How does a small protein cover a long stretch of greasy helical surface while also satisfying the charged and polar groups scattered along it? That is the problem posed by our target, a DUF4351 domain-containing protein from the Cyanobacteriota/Melainabacteria group.

Here is the target: MATLKINPAKMKLIAGFVDVYLRLNAEEEILFKADIAQLEPEKEAVVMDIVTSWMEEGLRQGLQQGLQQGELAIVQLLLTQRIGTIPPELQEIVSQLSLAQLENLAKALLNFSSTEDLRNWLQQI

And here is our starting minibinder, 67 residues long: SLSRKELEAIIFARYMLFRYQFIFRVLRERERELRREGGGAEEEIKETEEKIELTKMLIDIIREELQ

In silico complex, binder last:
């Protein structure tokens, strides 16, 4: 567990989050695909087959988990990245938040600097 | 010693890293364009800055997975 090379569940979770918040428009998708084609022109089709399969698997996993559990998982990932390890008492409170509360937390955490910011935010709800 | 699934995970992670790096550049250019337009774009600038920060966090997460 100490040296994980790639966590597939984490990657699929991240990919699903992109579709909600970080969309490219049609022209930007075309430019992105052109950049991909330039990097690995002989391997592009194989790469895209793998990517498509993983995106579909991530969507299926999210639907099986339900919206609240999926949002909780991504919020927990983002919180850990932003402010480090979350104290268990706060983690328990976060795990019980509704989908709407988790969506609000996902936006708020972008401005967090420390665990105290999370504690203060949770006390106001 | 990498399994097929592990190799696919590396390929997927590298693809997502490249994609978020591209999105980061798009968002930075969008922010610069909004700032050049002058008044009336403050809400869009704020939303774009939030997306930039999120994109940076995702890039960092993926880089750590690849290391």
């Amino acid at each position: 567990m100490a040296t994980l090379k790639i966590n597939p569940a984490k990657m699929k979770l991240i990919a699903g989050f992109v579709d909600v918040y970080l969309r490219l428009n049609a022209e930007e998708e075309i430019l992105f695909k052109a950049d991909i084609a330039q990097l690995e022109p002989e391997k592009e089709a194989v790469v895209m087959d793998i990517v498509t399969s993983w995106m579909e698997e991530g969507l299926r996993q999210g639907l099986q988990q339900g919206l609240q559990q999926g949002e909780l998982a991504i919020v927990q990932l983002l919180l850990t990245q932003r402010i480090g390890t979350i104290p268990p008492e706060l983690q328990e409170i976060v795990s019980q938040l509704s989908l709407a509360q988790l969506e609000n937390l996902a936006k708020a955490l972008l401005n967090f600097s420390s665990t105290e910011d999370l504690r203060n935010w949770l006390q106001q709800i | 010693s990498l399994s097929r699934k592990e190799l696919e995970a590396i390929i997927f992670a590298r693809y997502m890293l490249f994609r978020y790096q591209f999105i980061f550049r798009v968002l930075r250019e969008r922010e610069r364009e909004l700032r050049r337009e002058g008044g009336g774009a403050e809400e869009e600038i704020k939303e774009t800055e939030e997306k930039i920060e999120l994109t940076k966090m995702l890039i960092d997460i993926i880089r750590e997975e690849l290391q």

Every structure and binding outcome I describe is computed, and none is measured.

The binder brings two helices to the site. The first lays Phe12, Tyr15, Phe18 and Phe22 against largely nonpolar target side chains. The second runs from the target's Leu110, past its Gln81, to its Lys10. Each design is made from the best one so far, which I call the reference.

We begin with Y20V, on the first helix, which is predicted to outperform the starting design. The tyrosine lies against the target's Ile14, Val18 and Leu22 and hydrogen bonds to the Ile14 backbone, whereas valine only grazes Val18. Meanwhile, the binder's Met16 gains contact with the target's Met11 and Val18. Perhaps removing the bulky ring lets its neighbours settle. We keep Val20.

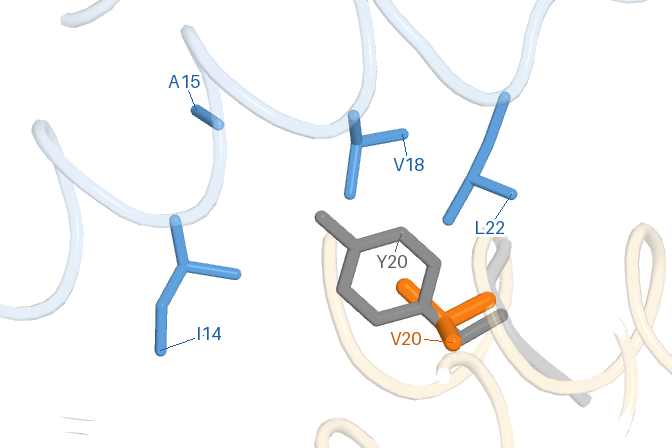
Y20V beside target Ile14, Val18 and Leu22, with the old side chain gray, the new one orange and target residues blue. These views use one predicted model apiece and draw its polar contacts as dashes; only those that persist from model to model count as bonds in the text.

The design with V26H, L54E and D60H is modelled as a weaker binder than the reference. On the second helix, Glu54 forms a salt bridge with the target's Lys107 but gives up the leucine's contact with Leu78. His26 loses the valine's packing against target Leu24 and Glu28, and position 60 stays peripheral. A carboxylate among nonpolar groups may cost more than its salt bridge repays.

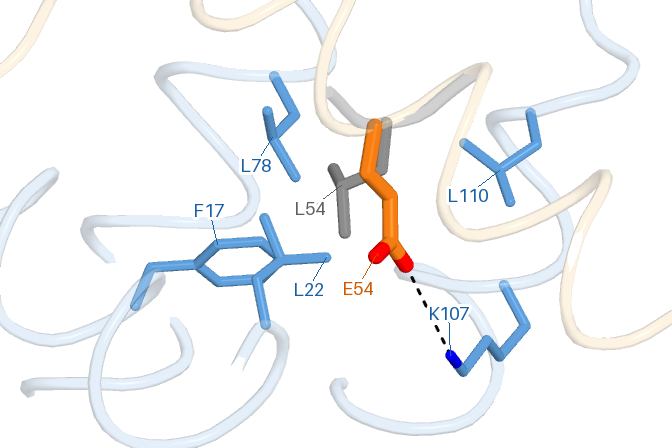
L54E among target Phe17, Leu78, Lys107 and Leu110.

The predicted effect of I61L on binding is unfavorable. Isoleucine, on the second helix, rests on the target's Leu77 and Gln81, while leucine retains only Gln81. These side chains are isomers, so the likely issue is shape: moving the branch outward seems to cost the fit against Leu77.

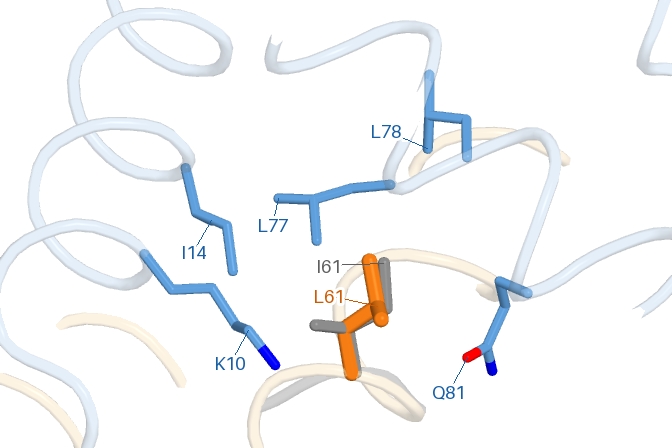
I61L near target Leu77 and Gln81.

With R19W, I23L and D60S, we expect binding far weaker than the reference's. Before mutation, Arg19 pairs with the target's Glu29 and lies on Phe32, Ile23 meets target Leu22 and Leu24, and Asp60 hardly reaches the target. Tryptophan cannot supply that salt bridge, but this design has no reliable bound arrangement, so there are no new contacts to explain the result.

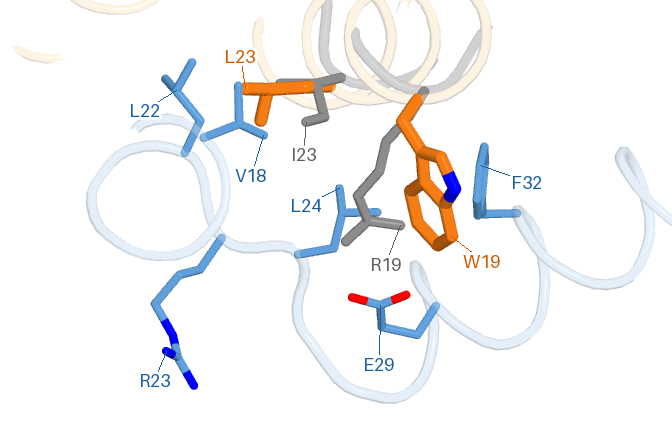
R19W and I23L laid onto the reference pose, near target Leu22, Leu24, Glu29 and Phe32.

Combine F22S, L27I and E64N, and computed binding roughly parallels the reference. Ser22 keeps the target's Phe32 but lets go of its Leu24, Glu28 and Leu31. Asn64 loses the hydrogen bond to target Gln81, position 27 remains marginal, and the binder's Arg25 parts from target Asp35. The contacts don't explain why this costs so little. The reference stays.

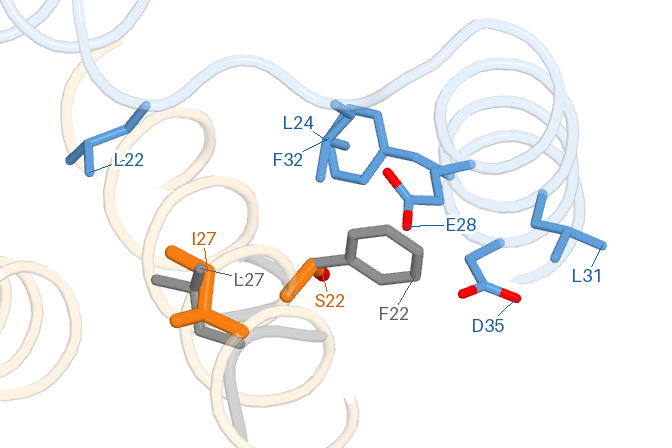
F22S and L27I facing target Leu22, Leu24, Leu31 and Phe32.

Building K5V, L58A and E65D into the reference gives a weaker predicted binder. Ala58 loses the leucine's packing against the target's Ile14 and Phe17. Asp65 preserves the glutamate's salt bridge to target Lys10 and its hydrogen bond to the Asn7 backbone, and Val5 only brushes the surface. I suspect the space left at 58, though that mutation isn't isolated.

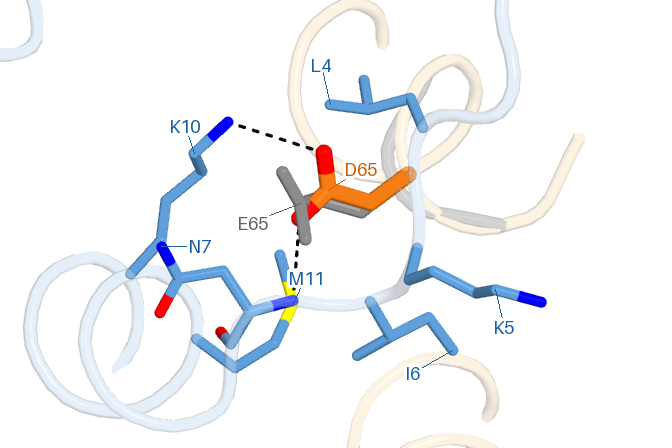
E65D beside target Ile6, Asn7, Lys10 and Met11.

For M16L, E50D and L54T together, the modelled effect on binding is favorable. Leu16 keeps the target's Met11 and Ala15 and exchanges Val18 for Ile14. Asp50 stays against target Leu110. Position 54 switches from the target's Leu78 and Leu110 to its Phe17 and Tyr21, and the binder's Lys51 now reaches Tyr21 too. Covering that ring may help, as may the less flexible leucine at 16. All three mutations enter the reference.

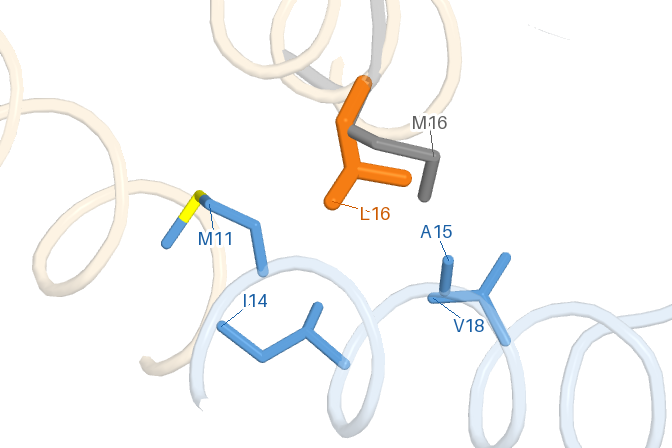
M16L among target Met11, Ile14, Ala15 and Val18.

The design carrying E8R, F18L and E65Q is predicted to bind far less strongly than this reference. Arg8 loses the glutamate's packing and hydrogen bond with the target's Trp54. Leu18 retains target Ile36 and Leu39 but misses Phe32 and Asp35. Gln65 still bonds to the target's Asn7 backbone, yet being neutral it cannot form the Lys10 salt bridge. Any of these losses could contribute.

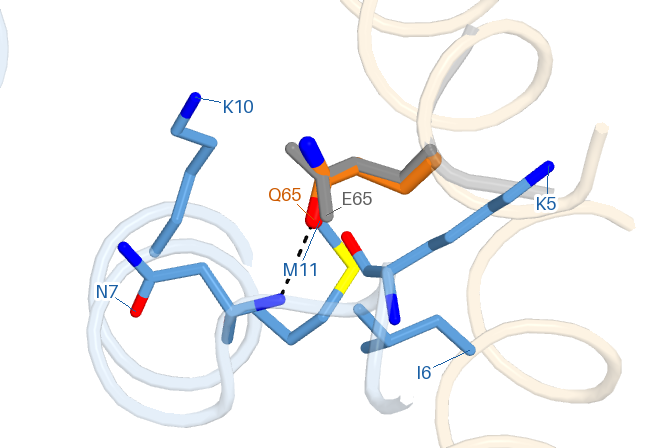
E65Q near target Ile6, Asn7, Lys10 and Met11.

With D60Y, E65I and L66I, modelled binding underperforms the reference by a wide margin. Tyr60 gains packing against the target's Gln81, while Ile66 loosens from target Ile6. Ile65 touches the target's Ile6, Lys10 and Met11, but its hydrocarbon side chain makes neither of the glutamate's polar bonds. Added nonpolar contact seems a poor substitute.

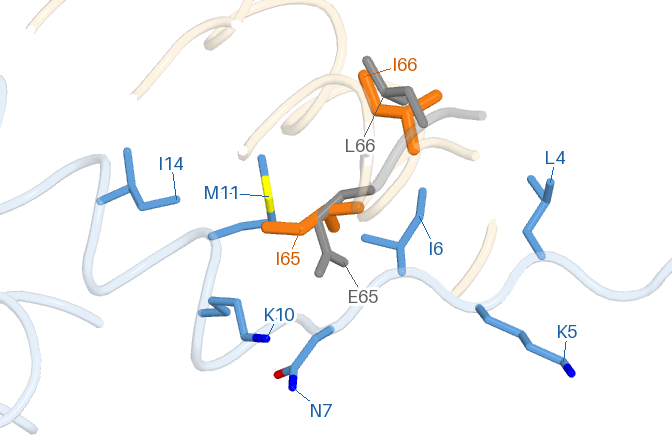
E65I and L66I alongside target Ile6, Asn7 and Lys10.

Put F12V, E65L and Q67L into the reference, and the result is a much weaker binder, by prediction. Phe12 spans the target's Met11, Lys12, Ala15, Val51, Trp54 and Met55; the small valine reaches just Val51 and Trp54. Leu65 gives up the bonds to target Asn7 and Lys10. New backbone hydrogen bonds, from Leu65 to target Ile6 and Leu67 to target Thr3, apparently cannot compensate.

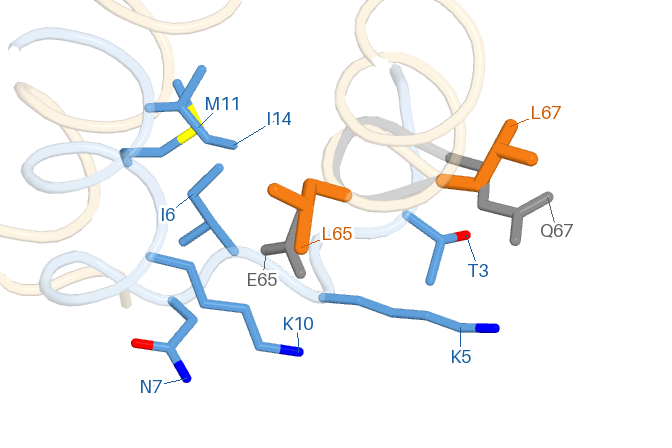
E65L and Q67L near target Thr3, Ile6, Asn7 and Lys10.

K51M alone has an unfavorable computed effect on binding. Lysine, on the second helix, lies against the target's Tyr21 and Leu22, and methionine keeps only Leu22. The binder's Thr54 also loses Tyr21, and its Leu66 leaves target Ile6. Remember that lysine has a long hydrocarbon stem beneath its charge, a combination that may suit a tyrosine ring.

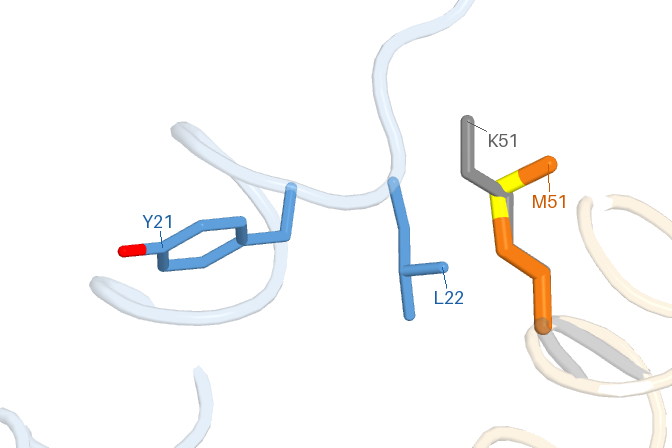
K51M beside target Tyr21 and Leu22.

Given I61T, L66F and Q67V, the binder is expected to hold the target less strongly than the reference does. Thr61 keeps the target's Leu77 and swaps packing on Gln81 for a hydrogen bond. Phe66 adds target Leu4, and Val67 makes little contact. Farther away, the binder's Lys51 and Thr54 both lose target Tyr21, which may outweigh the local gains.

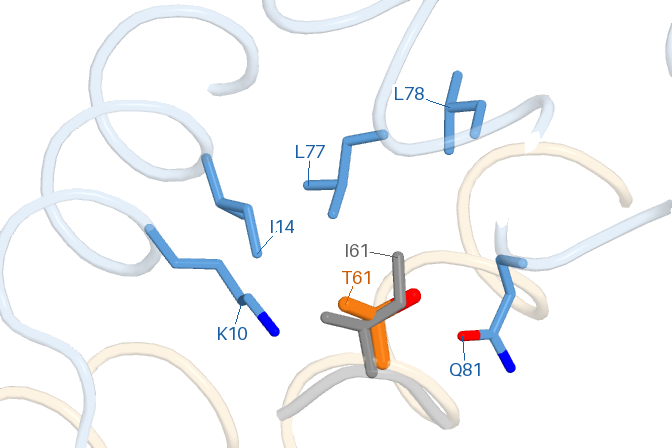
I61T next to target Leu77 and Gln81.

The combination L27F, I61T and L66M also underperforms the reference in predicted binding. Phe27 settles onto the target's Leu22, Thr61 again bonds to Gln81, and Met66 scarcely reaches target Ile6. The contacts with target Tyr21 disappear once more. Taken with I61L, these designs suggest that position 61 prefers isoleucine, although threonine is never tested alone.

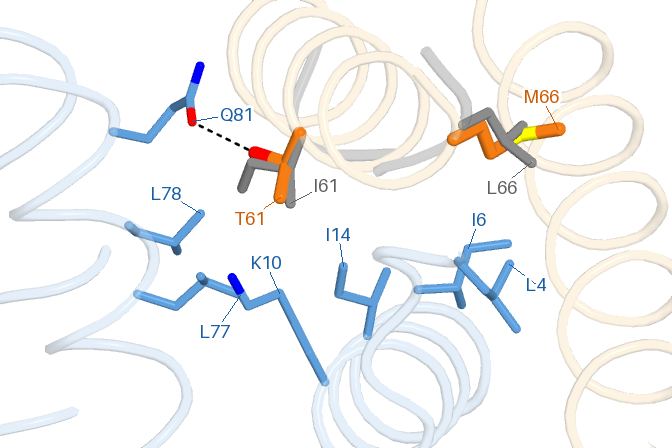
I61T and L66M with target Ile6, Leu77 and Gln81.

Introducing F12I, F18E and T54F yields a weaker modelled binder. Phe54 spreads over the target's Phe17, Leu78, Ala106 and Leu110. But Ile12 loses the target's Met11, Lys12, Ala15 and Met55, and Glu18 leaves target Phe32 while placing a charge beside Ile36 and Leu39. A ring added on the second helix does not seem to replace those taken from the first.

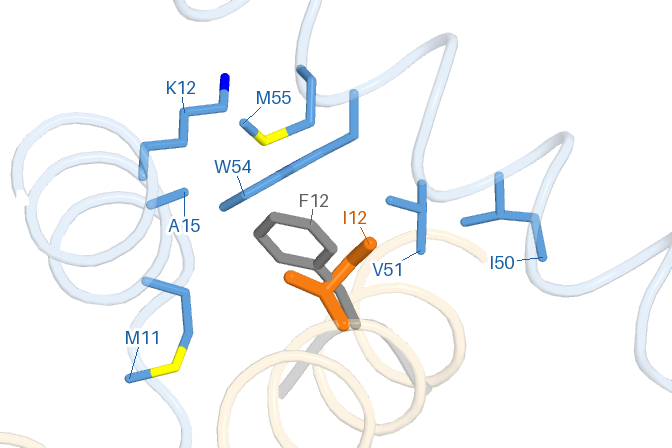
F12I among target Met11, Ala15, Val51, Trp54 and Met55.

The predicted effect of V20I on binding is essentially null. The extra carbon turns a glancing touch on the target's Val18 into real packing, without a clear benefit. Either branched side chain appears acceptable, and the reference keeps valine.

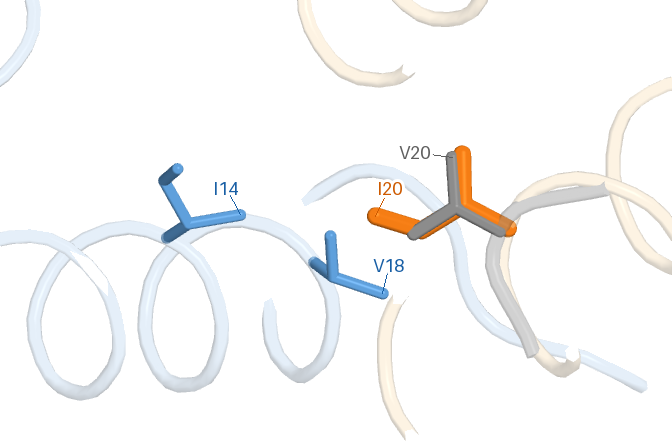
V20I beside target Ile14 and Val18.

With F12Y, R19Y and F22R, the design is computed to bind far less strongly than the reference. The whole binder shifts. Tyr12 now meets only the target's Ile50 and Trp54, Tyr19 trades the salt bridge with target Glu29 for nonpolar contacts, and Arg22 leaves a hydrophobic patch to pair with target Asp35. The binder's Glu8 also loses its hold. We cannot assign the shift to any one mutation.

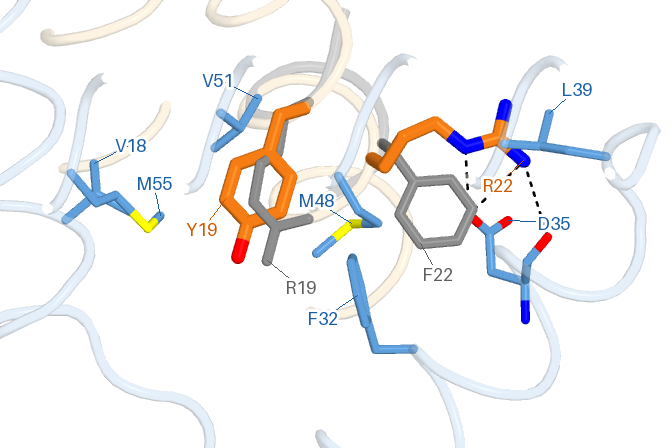
R19Y and F22R near target Phe32, Asp35, Met48 and Met55, with the old binder laid onto the new pose.

The design with K5R, V20I and A41S outperforms the reference in predicted binding. Where Lys5 merely skims the target's Trp54, Arg5 lies against it and forms a salt bridge with Glu57, despite the like charge of target Lys12 nearby. Ile20 meets target Val18, and Ser41, in the loop, makes no lasting contact. Since V20I alone changes little, arginine is the plausible contributor, though it isn't separated from the others. We keep all three.

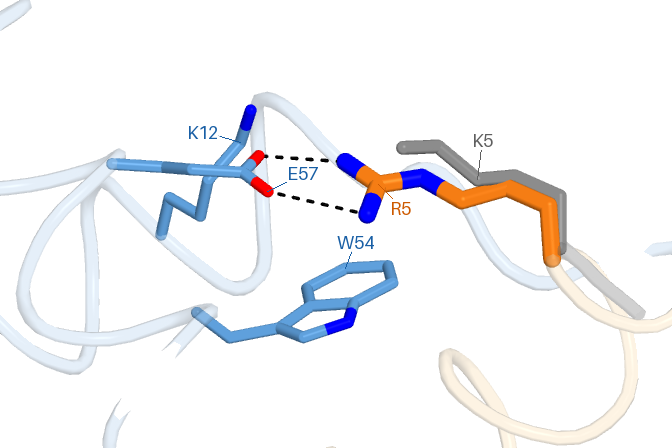
K5R with target Lys12, Trp54 and Glu57.

That is our best design overall, predicted to bind far better than the start, with a confidently modelled interface. Relative to the start, it carries K5R, M16L, Y20I, A41S, E50D and L54T.

Its sequence is: SLSRRELEAIIFARYLLFRIQFIFRVLRERERELRREGGGSEEEIKETEDKIETTKMLIDIIREELQ

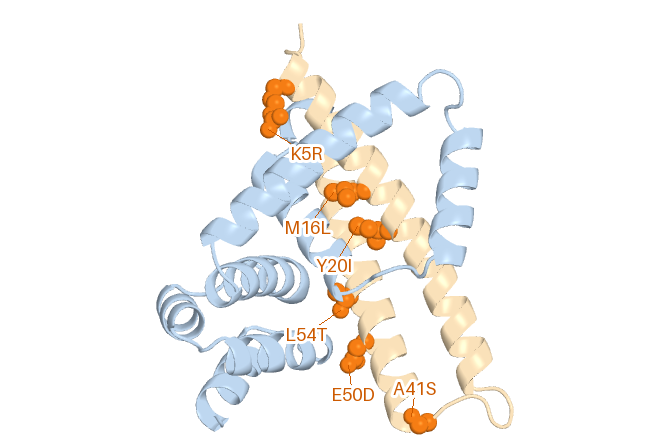
The final complex, with the target pale blue, the binder pale orange and side chains that differ from the start as orange spheres.

So what does this target want? On the binder's first helix, the predictions favor phenylalanine at 12, reaching from target Met11 to Trp54, and at 18, over target Phe32 and Ile36. They favor leucine at 16, and valine or isoleucine over tyrosine at 20. On the second helix, they favor Lys51 and Thr54 against the target's Tyr21, with Leu58 and Ile61 supplying nonpolar packing. The binder's Tyr15 and Met57 also pack broadly, but remain untested.

Around that core, the predictions favor matched polar partners: Arg5 for the target's Glu57, Glu8 for its Trp54, Arg19 for its Glu29, and a carboxylate at 65 for its Lys10 and Asn7 backbone. Much of this is inferred from mutations made in groups. With that caution, the predictions argue against shrinking binder positions 12, 18 or 58, reshaping 61, or removing the charge at 19, 51 or 65, even when the replacement makes new contacts.